The target was a death-on-curing family toxin of a type II toxin-antitoxin system, from a Candidatus Aenigmatarchaeota archaeon.

Target sequence: MKIEYPSVDDIINANKKAVELLRATKAEKHEILAPKYKIEEIIEKAKGCEGSIKKKAAFLLVEINRKHLFASANKRTSFLVSADFLLANEGKIPLKRKEDVKFLIEIREGKRDLEEVIRWLDG

The binder was a nanobody (VHH) of 115 residues, starting from: QVQLVESGGALVQPGGSLRLSCAASGFDLRFYGARWYRQAPGKEREWVAGMGVVMPPGSYEDSVKGRFTISRDDARNTVYLQMNSLKPEDTAVYYCNVAMDREYWGQGTQVTVSS

Predicted starting complex, target first:
């Protein structure tokens, strides 16, 4: 079965929506900091990654969470993209619980390995 | 309070069409993915279609691909399932589902496809 990957525009749009979802401050805005080819590299690495749909979803989440592609909402963007990837390819939507904010911060801080992220996405 | 209400289920002949609606209240549907499930008598509930937040288009279970279309109207906070070329095998109660802090379900709407 063909795997559906996000486009560069999908990831950029995810950040726009992530900013719209939360108004943590009025200073938050949709602004791309990384050159487009860095977003392309993440997508191509996900395509080249051997493994399960969940492993690919975890990879996308971790990369977008850590790479500082946007001025704000990188953590929320990473969750939106990975959640949509799981829905498109497995028909699953990960729950968004209150402790999930802490988990996303811990990913950014390097405290979570890929296997932990896979298990967390699985529920 | 989060609430999902399905409507539009009916008795229809094979080859017919129906449009199901899932009206959401208590949250902004545009920021969450949504799914349709169905449950036939004596069977387990099965996934039918899903629509994400950012990755268009919708996704579908193989047996409905090309016949069913999921969509949404953000102004009405509503998700739709357009069902074309209906078959007796599509007979089921159809449920809307959203995953937030937990999974939320509607009460379901009955679709019956019979001669």

The site spanned a helical surface of the target, including K17, E20, L21, L80, D84 and L87, and adjoining loops carrying Y5, G91, I93 and K96. Numbering is sequential along each chain, not by an antibody scheme.

At the start, the binder's CDR2 residues V53, V54 and M55 hydrogen-bonded through their backbone to target D84. In CDR1, F31 lay against target E20 and L21, and R35 against target L87 and I93. In CDR3, M100 paired backbones with target K96. All structures and binding outcomes here came from computation, not measurement. Each candidate was compared with its parent, the best design so far.

## Candidate 1

With G to F at position 52 and R to K at position 102, predicted binding fell sharply. In the parent, G52 of CDR2 grazed target D84 and L87, and R102 of CDR3 grazed target L95. The candidate could not be placed reliably on the target. A ring replacing glycine may have crowded CDR2, but neither mutation was tested alone. Both were dropped.

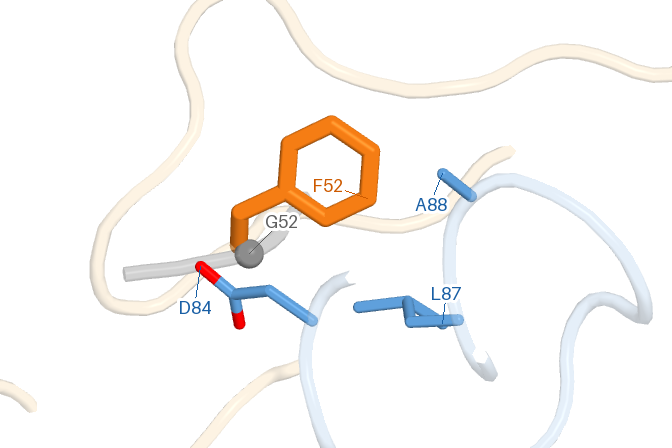
G to F at position 52 near target D84, L87 and A88, with the old side chain gray, the new one orange and target residues blue. In every panel, a dashed line is a polar contact in that particular model; the text follows the consensus of the predictions, so the two can differ.

## Candidate 2

When G was changed to W at position 33, modelled binding stayed about level. The CDR1 glycine had only brushed target I93, whereas tryptophan packed against target L80, A83, L87 and I93 and hydrogen-bonded to D84. Binder E103 also gained packing on target L95. However, binder A99 left target I93 and binder M100 lost its backbone bond, perhaps cancelling the gains. The parent was retained.

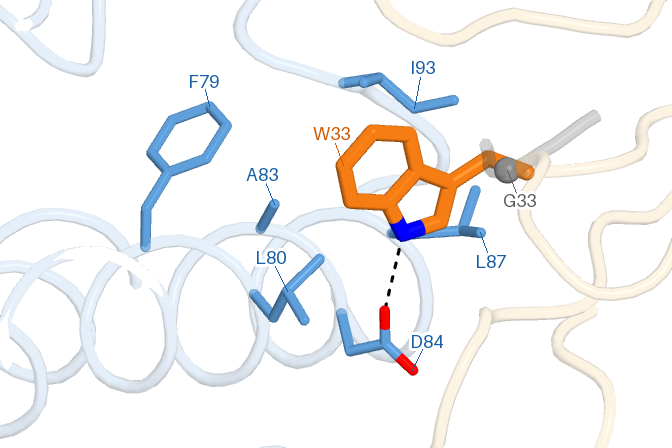
G to W at position 33, with target L80, A83, D84, L87 and I93.

## Candidate 3

The candidate with P to S at position 57 was predicted to bind better than its parent. This CDR2 proline had no consistent target contact, and serine only skimmed target E4. Elsewhere, binder R30 gained a backbone hydrogen bond to target K17, and binder V54 traded packing on target D84 for D10 and N13. Removing proline's constraint may have let the loop settle differently. This became the parent.

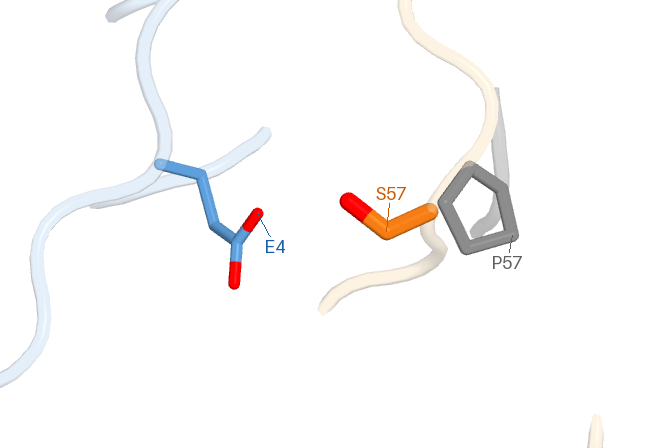
P to S at position 57, with target E4.

## Candidate 4

Once V was changed to R at position 53, the binder was expected to grip far more loosely. Valine had packed against target K17 and L80 while its backbone bonded to D84. Arginine yielded no dependable pose, plausibly because a long, positive side chain fitted poorly beside a lysine and a leucine. Valine stayed.

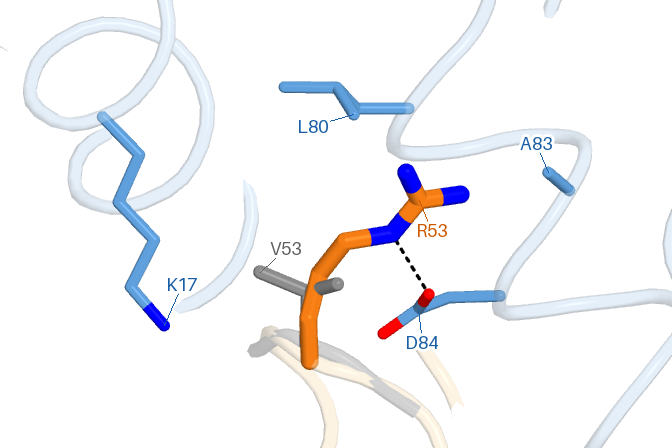
V to R at position 53, with target K17, L80, A83 and D84.

## Candidate 5

The candidate with D to W at position 101 bound worse in the prediction. The CDR3 aspartate had lightly touched target K96, while tryptophan reached target L22 and F79. Despite some new packing elsewhere, binder R30 lost its bond to target K17, and binder F31 shifted from target K17 and E20 to L22. Accommodating the ring may have displaced CDR1. The mutation was discarded.

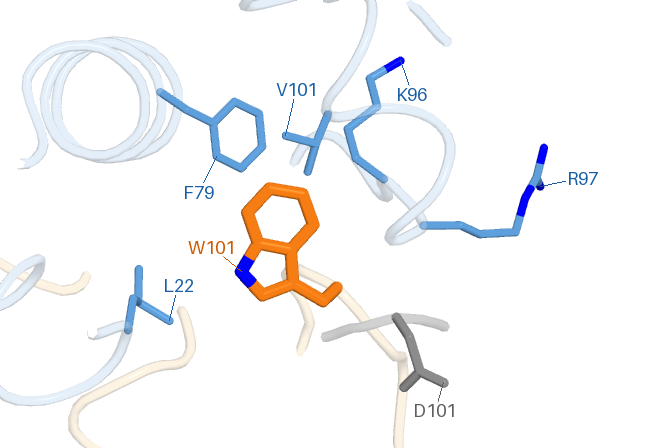
D to W at position 101, with target L22, F79 and K96.

## Candidate 6

With R to S at position 30, predicted binding went up. The CDR1 arginine had formed a salt bridge with target E20 and a backbone hydrogen bond to target K17. Serine gave up the bridge but still bonded to that lysine, and binder V54 moved its packing from target K17 to L80. A small, neutral side chain may sit more comfortably near the lysine's positive charge. The mutation was carried forward.

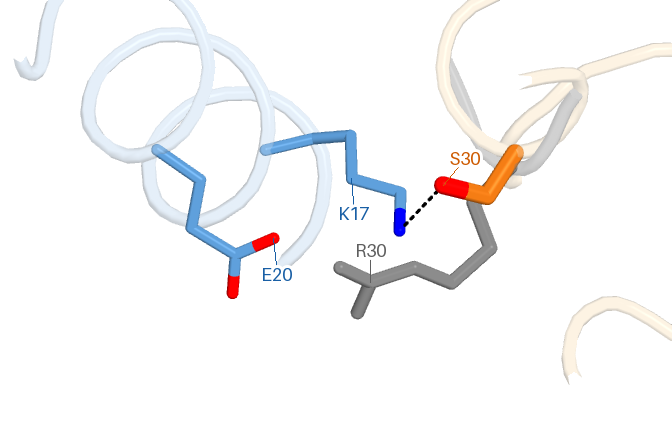
R to S at position 30, with target K17 and E20.

## Candidate 7

When G to N at position 50 was combined with V to I at position 54, modelled binding dropped steeply. Glycine had grazed target L87; asparagine packed there and bonded to the target G91 backbone. Isoleucine exchanged valine's packing on target N13 and L80 for K17 and D84. Binder S30 lost its bond to target K17, and binder V53 its packing on target L80. Added bulk at either position could have shifted CDR2. Neither mutation was kept.

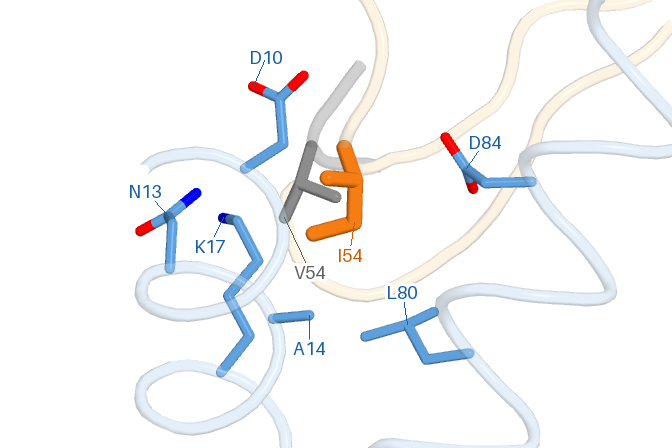
V to I at position 54, with target D10, N13, A14, K17, L80 and D84.

## Candidate 8

The candidate with A to V at position 34 and P to I at position 56 was computed to bind better. Valine added a faint touch on target I93 to alanine's on L87, while isoleucine lost proline's marginal contact with target D10. These contacts did not explain the gain, and neither mutation could be credited alone. Both entered the parent.

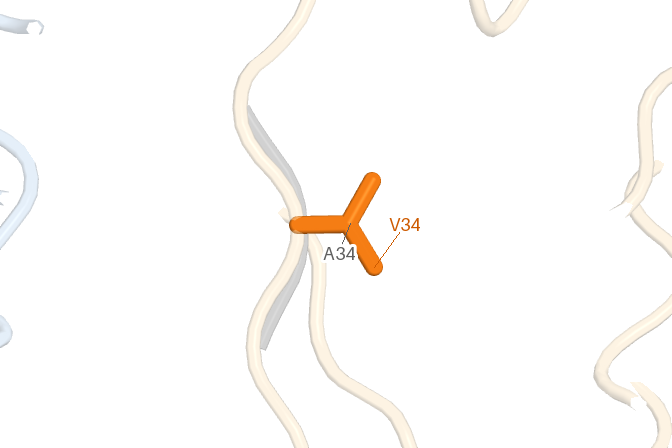
A to V at position 34, with no target residue close enough to draw.

## Candidate 9

Once G to L at position 52 and V to F at position 54 were made, the expected grip was much weaker. Glycine had sat beside target D84 and L87, and valine against target D10, N13, A14 and L80. No reliable pose emerged, suggesting that one or both larger side chains overfilled this region. The parent stood.

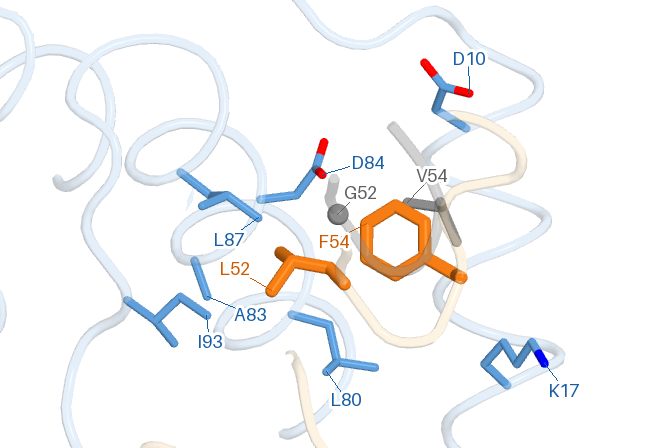
G to L at position 52 and V to F at position 54, with target D10, K17, L80, D84 and L87.

## Candidate 10

The candidate with S to I at position 59 was modelled as binding worse. Both residues packed against target A88, but only serine hydrogen-bonded to the target L87 backbone. Isoleucine has no hydroxyl, and losing that bond probably accounted for the decline. Serine was retained.

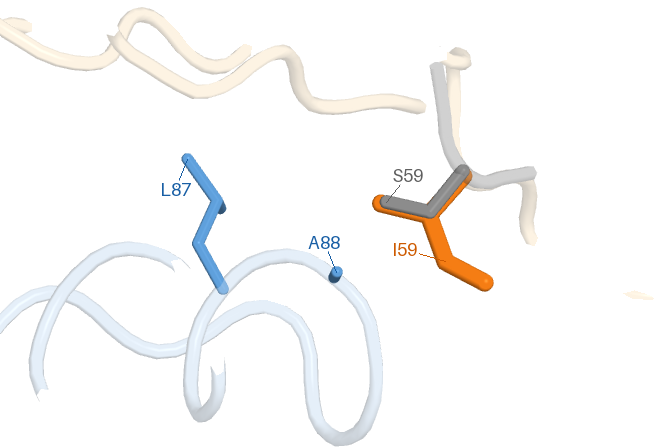
S to I at position 59, with target L87 and A88.

## Candidate 11

With E to D at position 103, predicted binding was essentially unchanged. Both acidic side chains made only glancing contact with target L95, so shortening this CDR3 residue apparently mattered little. The mutation was not adopted.

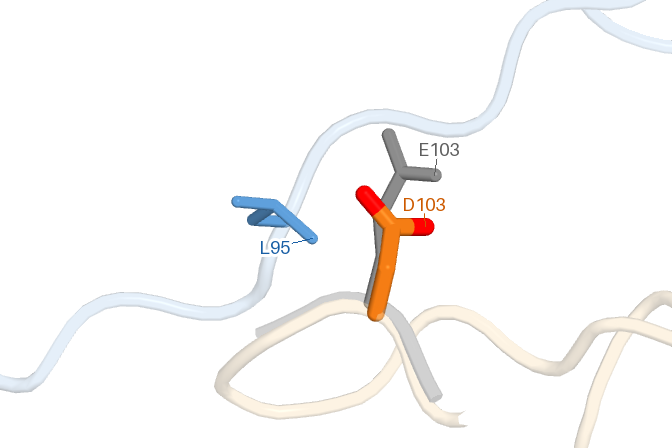
E to D at position 103, with target L95.

## Candidate 12

When F to G at position 31 was paired with G to D at position 52, computed binding fell a long way, and no trustworthy pose was found. The first mutation removed a ring that had covered target K17, E20 and L21. The second put an acid near target D84. Either could have done the damage, and both were dropped.

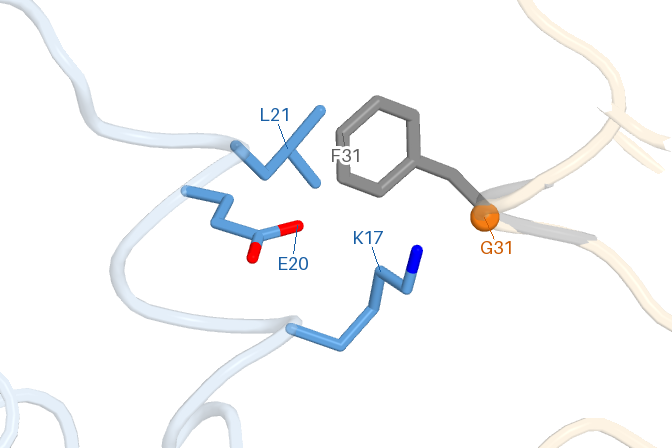
F to G at position 31, laid onto the parent's pose, with target K17, E20 and L21.

## Candidate 13

The candidate with F to H at position 31 was judged about equal to its parent in predicted binding. Histidine lay against target K17, E20 and L21 as phenylalanine had, suggesting that this partly charged patch accepts either flat ring. The parent kept phenylalanine.

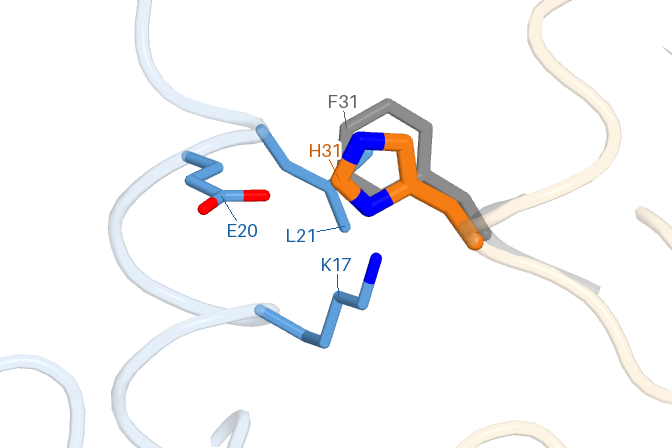
F to H at position 31, with target K17, E20 and L21.

## Candidate 14

Once G to D at position 52 was made alone, the binder was expected to hold far more loosely. Glycine had just reached target D84 and L87, while aspartate left the pose uncertain. This mutation could therefore account for the loss in candidate 12. Charge repulsion may have contributed, but lack of room would also fit the candidates carrying F or L here. Glycine stayed.

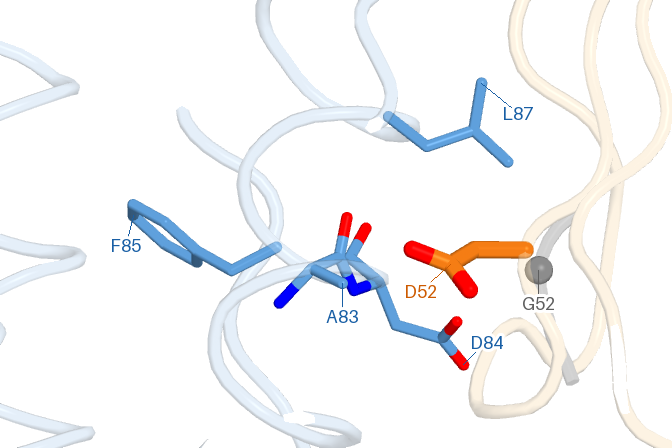
G to D at position 52, laid onto the parent's pose, with target A83, D84, F85 and L87.

## Candidate 15

The candidate with R to Y at position 35 bound worse in the model. Tyrosine kept arginine's packing on target L87 and reached P94, but lost target I93 and the hydrogen bond to the G91 backbone. Binder M100 also lost its bond to target K96. Arginine's flexible stem and hydrogen-bonding tip seemed better suited to this target loop, and it remained.

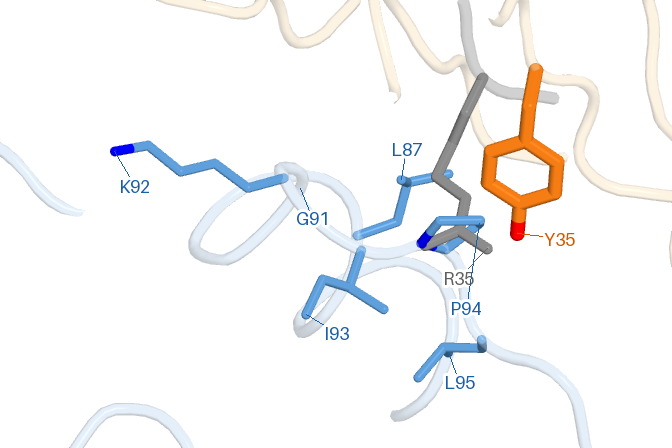
R to Y at position 35, with target L87, G91, I93 and P94.

## Candidate 16

With G to S at position 50 and R to L at position 102, predicted binding went down. Serine packed on target L87, which glycine had only brushed, and bonded to the target G91 backbone. Leucine lost arginine's slight contact with target L95. The contacts gave no clear explanation, and the two effects could not be separated. Neither mutation was kept.

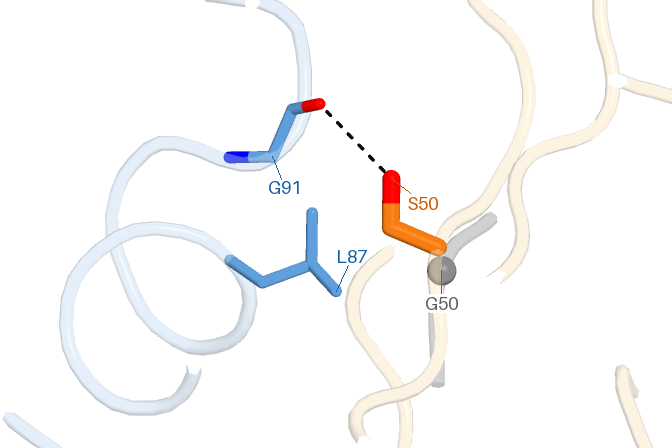
G to S at position 50, with target L87 and G91.

## Candidate 17

When V was changed to G at position 34, modelled binding fell sharply. Valine's light contacts with target L87 and I93 disappeared. Binder R35 also lost its bond to target G91, and binder V54 and M55 lost packing on target L80 and F85, respectively. A side chain here probably supports the binding loops from within the nanobody. Valine was retained.

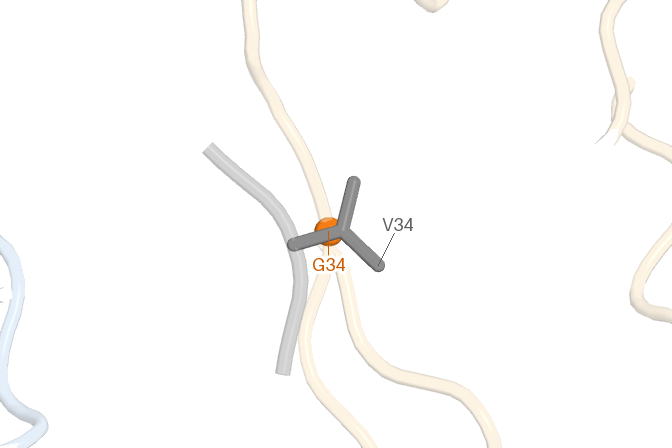
V to G at position 34, with no target residue close enough to draw.

## The resulting design

Candidate 8 was the best design, with far better predicted binding than the start and a confidently modelled interface. It carried R to S at position 30, A to V at position 34, P to I at position 56 and P to S at position 57.

Final sequence: QVQLVESGGALVQPGGSLRLSCAASGFDLSFYGVRWYRQAPGKEREWVAGMGVVMISGSYEDSVKGRFTISRDDARNTVYLQMNSLKPEDTAVYYCNVAMDREYWGQGTQVTVSS

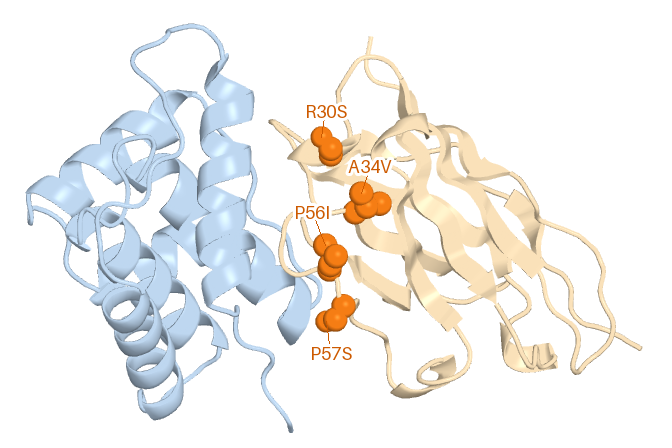
The final complex, with the target pale blue, the binder pale orange and side chains that differ from the start as orange spheres.

The predictions favored a binder whose V53, V54 and M55 offer their backbone to target D84 and their hydrophobic side chains to the surrounding surface. They favored a ring, F or H, at binder position 31, arginine at 35 and serine at 59, the last two bonding to target backbone. Binder Y32, W47, A99 and M100 completed the interface along target G91, I93 and K96. In support, the predictions preferred serine at binder positions 30 and 57, and valine at 34 together with isoleucine at 56.

They disfavored replacing binder G52, placing arginine at 53 or tryptophan at 101, and removing the side chain at 34. Larger residues at 50 and 54 also fared poorly, though these were tried only alongside other mutations. Extra contacts brought no predicted benefit when they came at the cost of hydrogen bonds to target K17 or K96.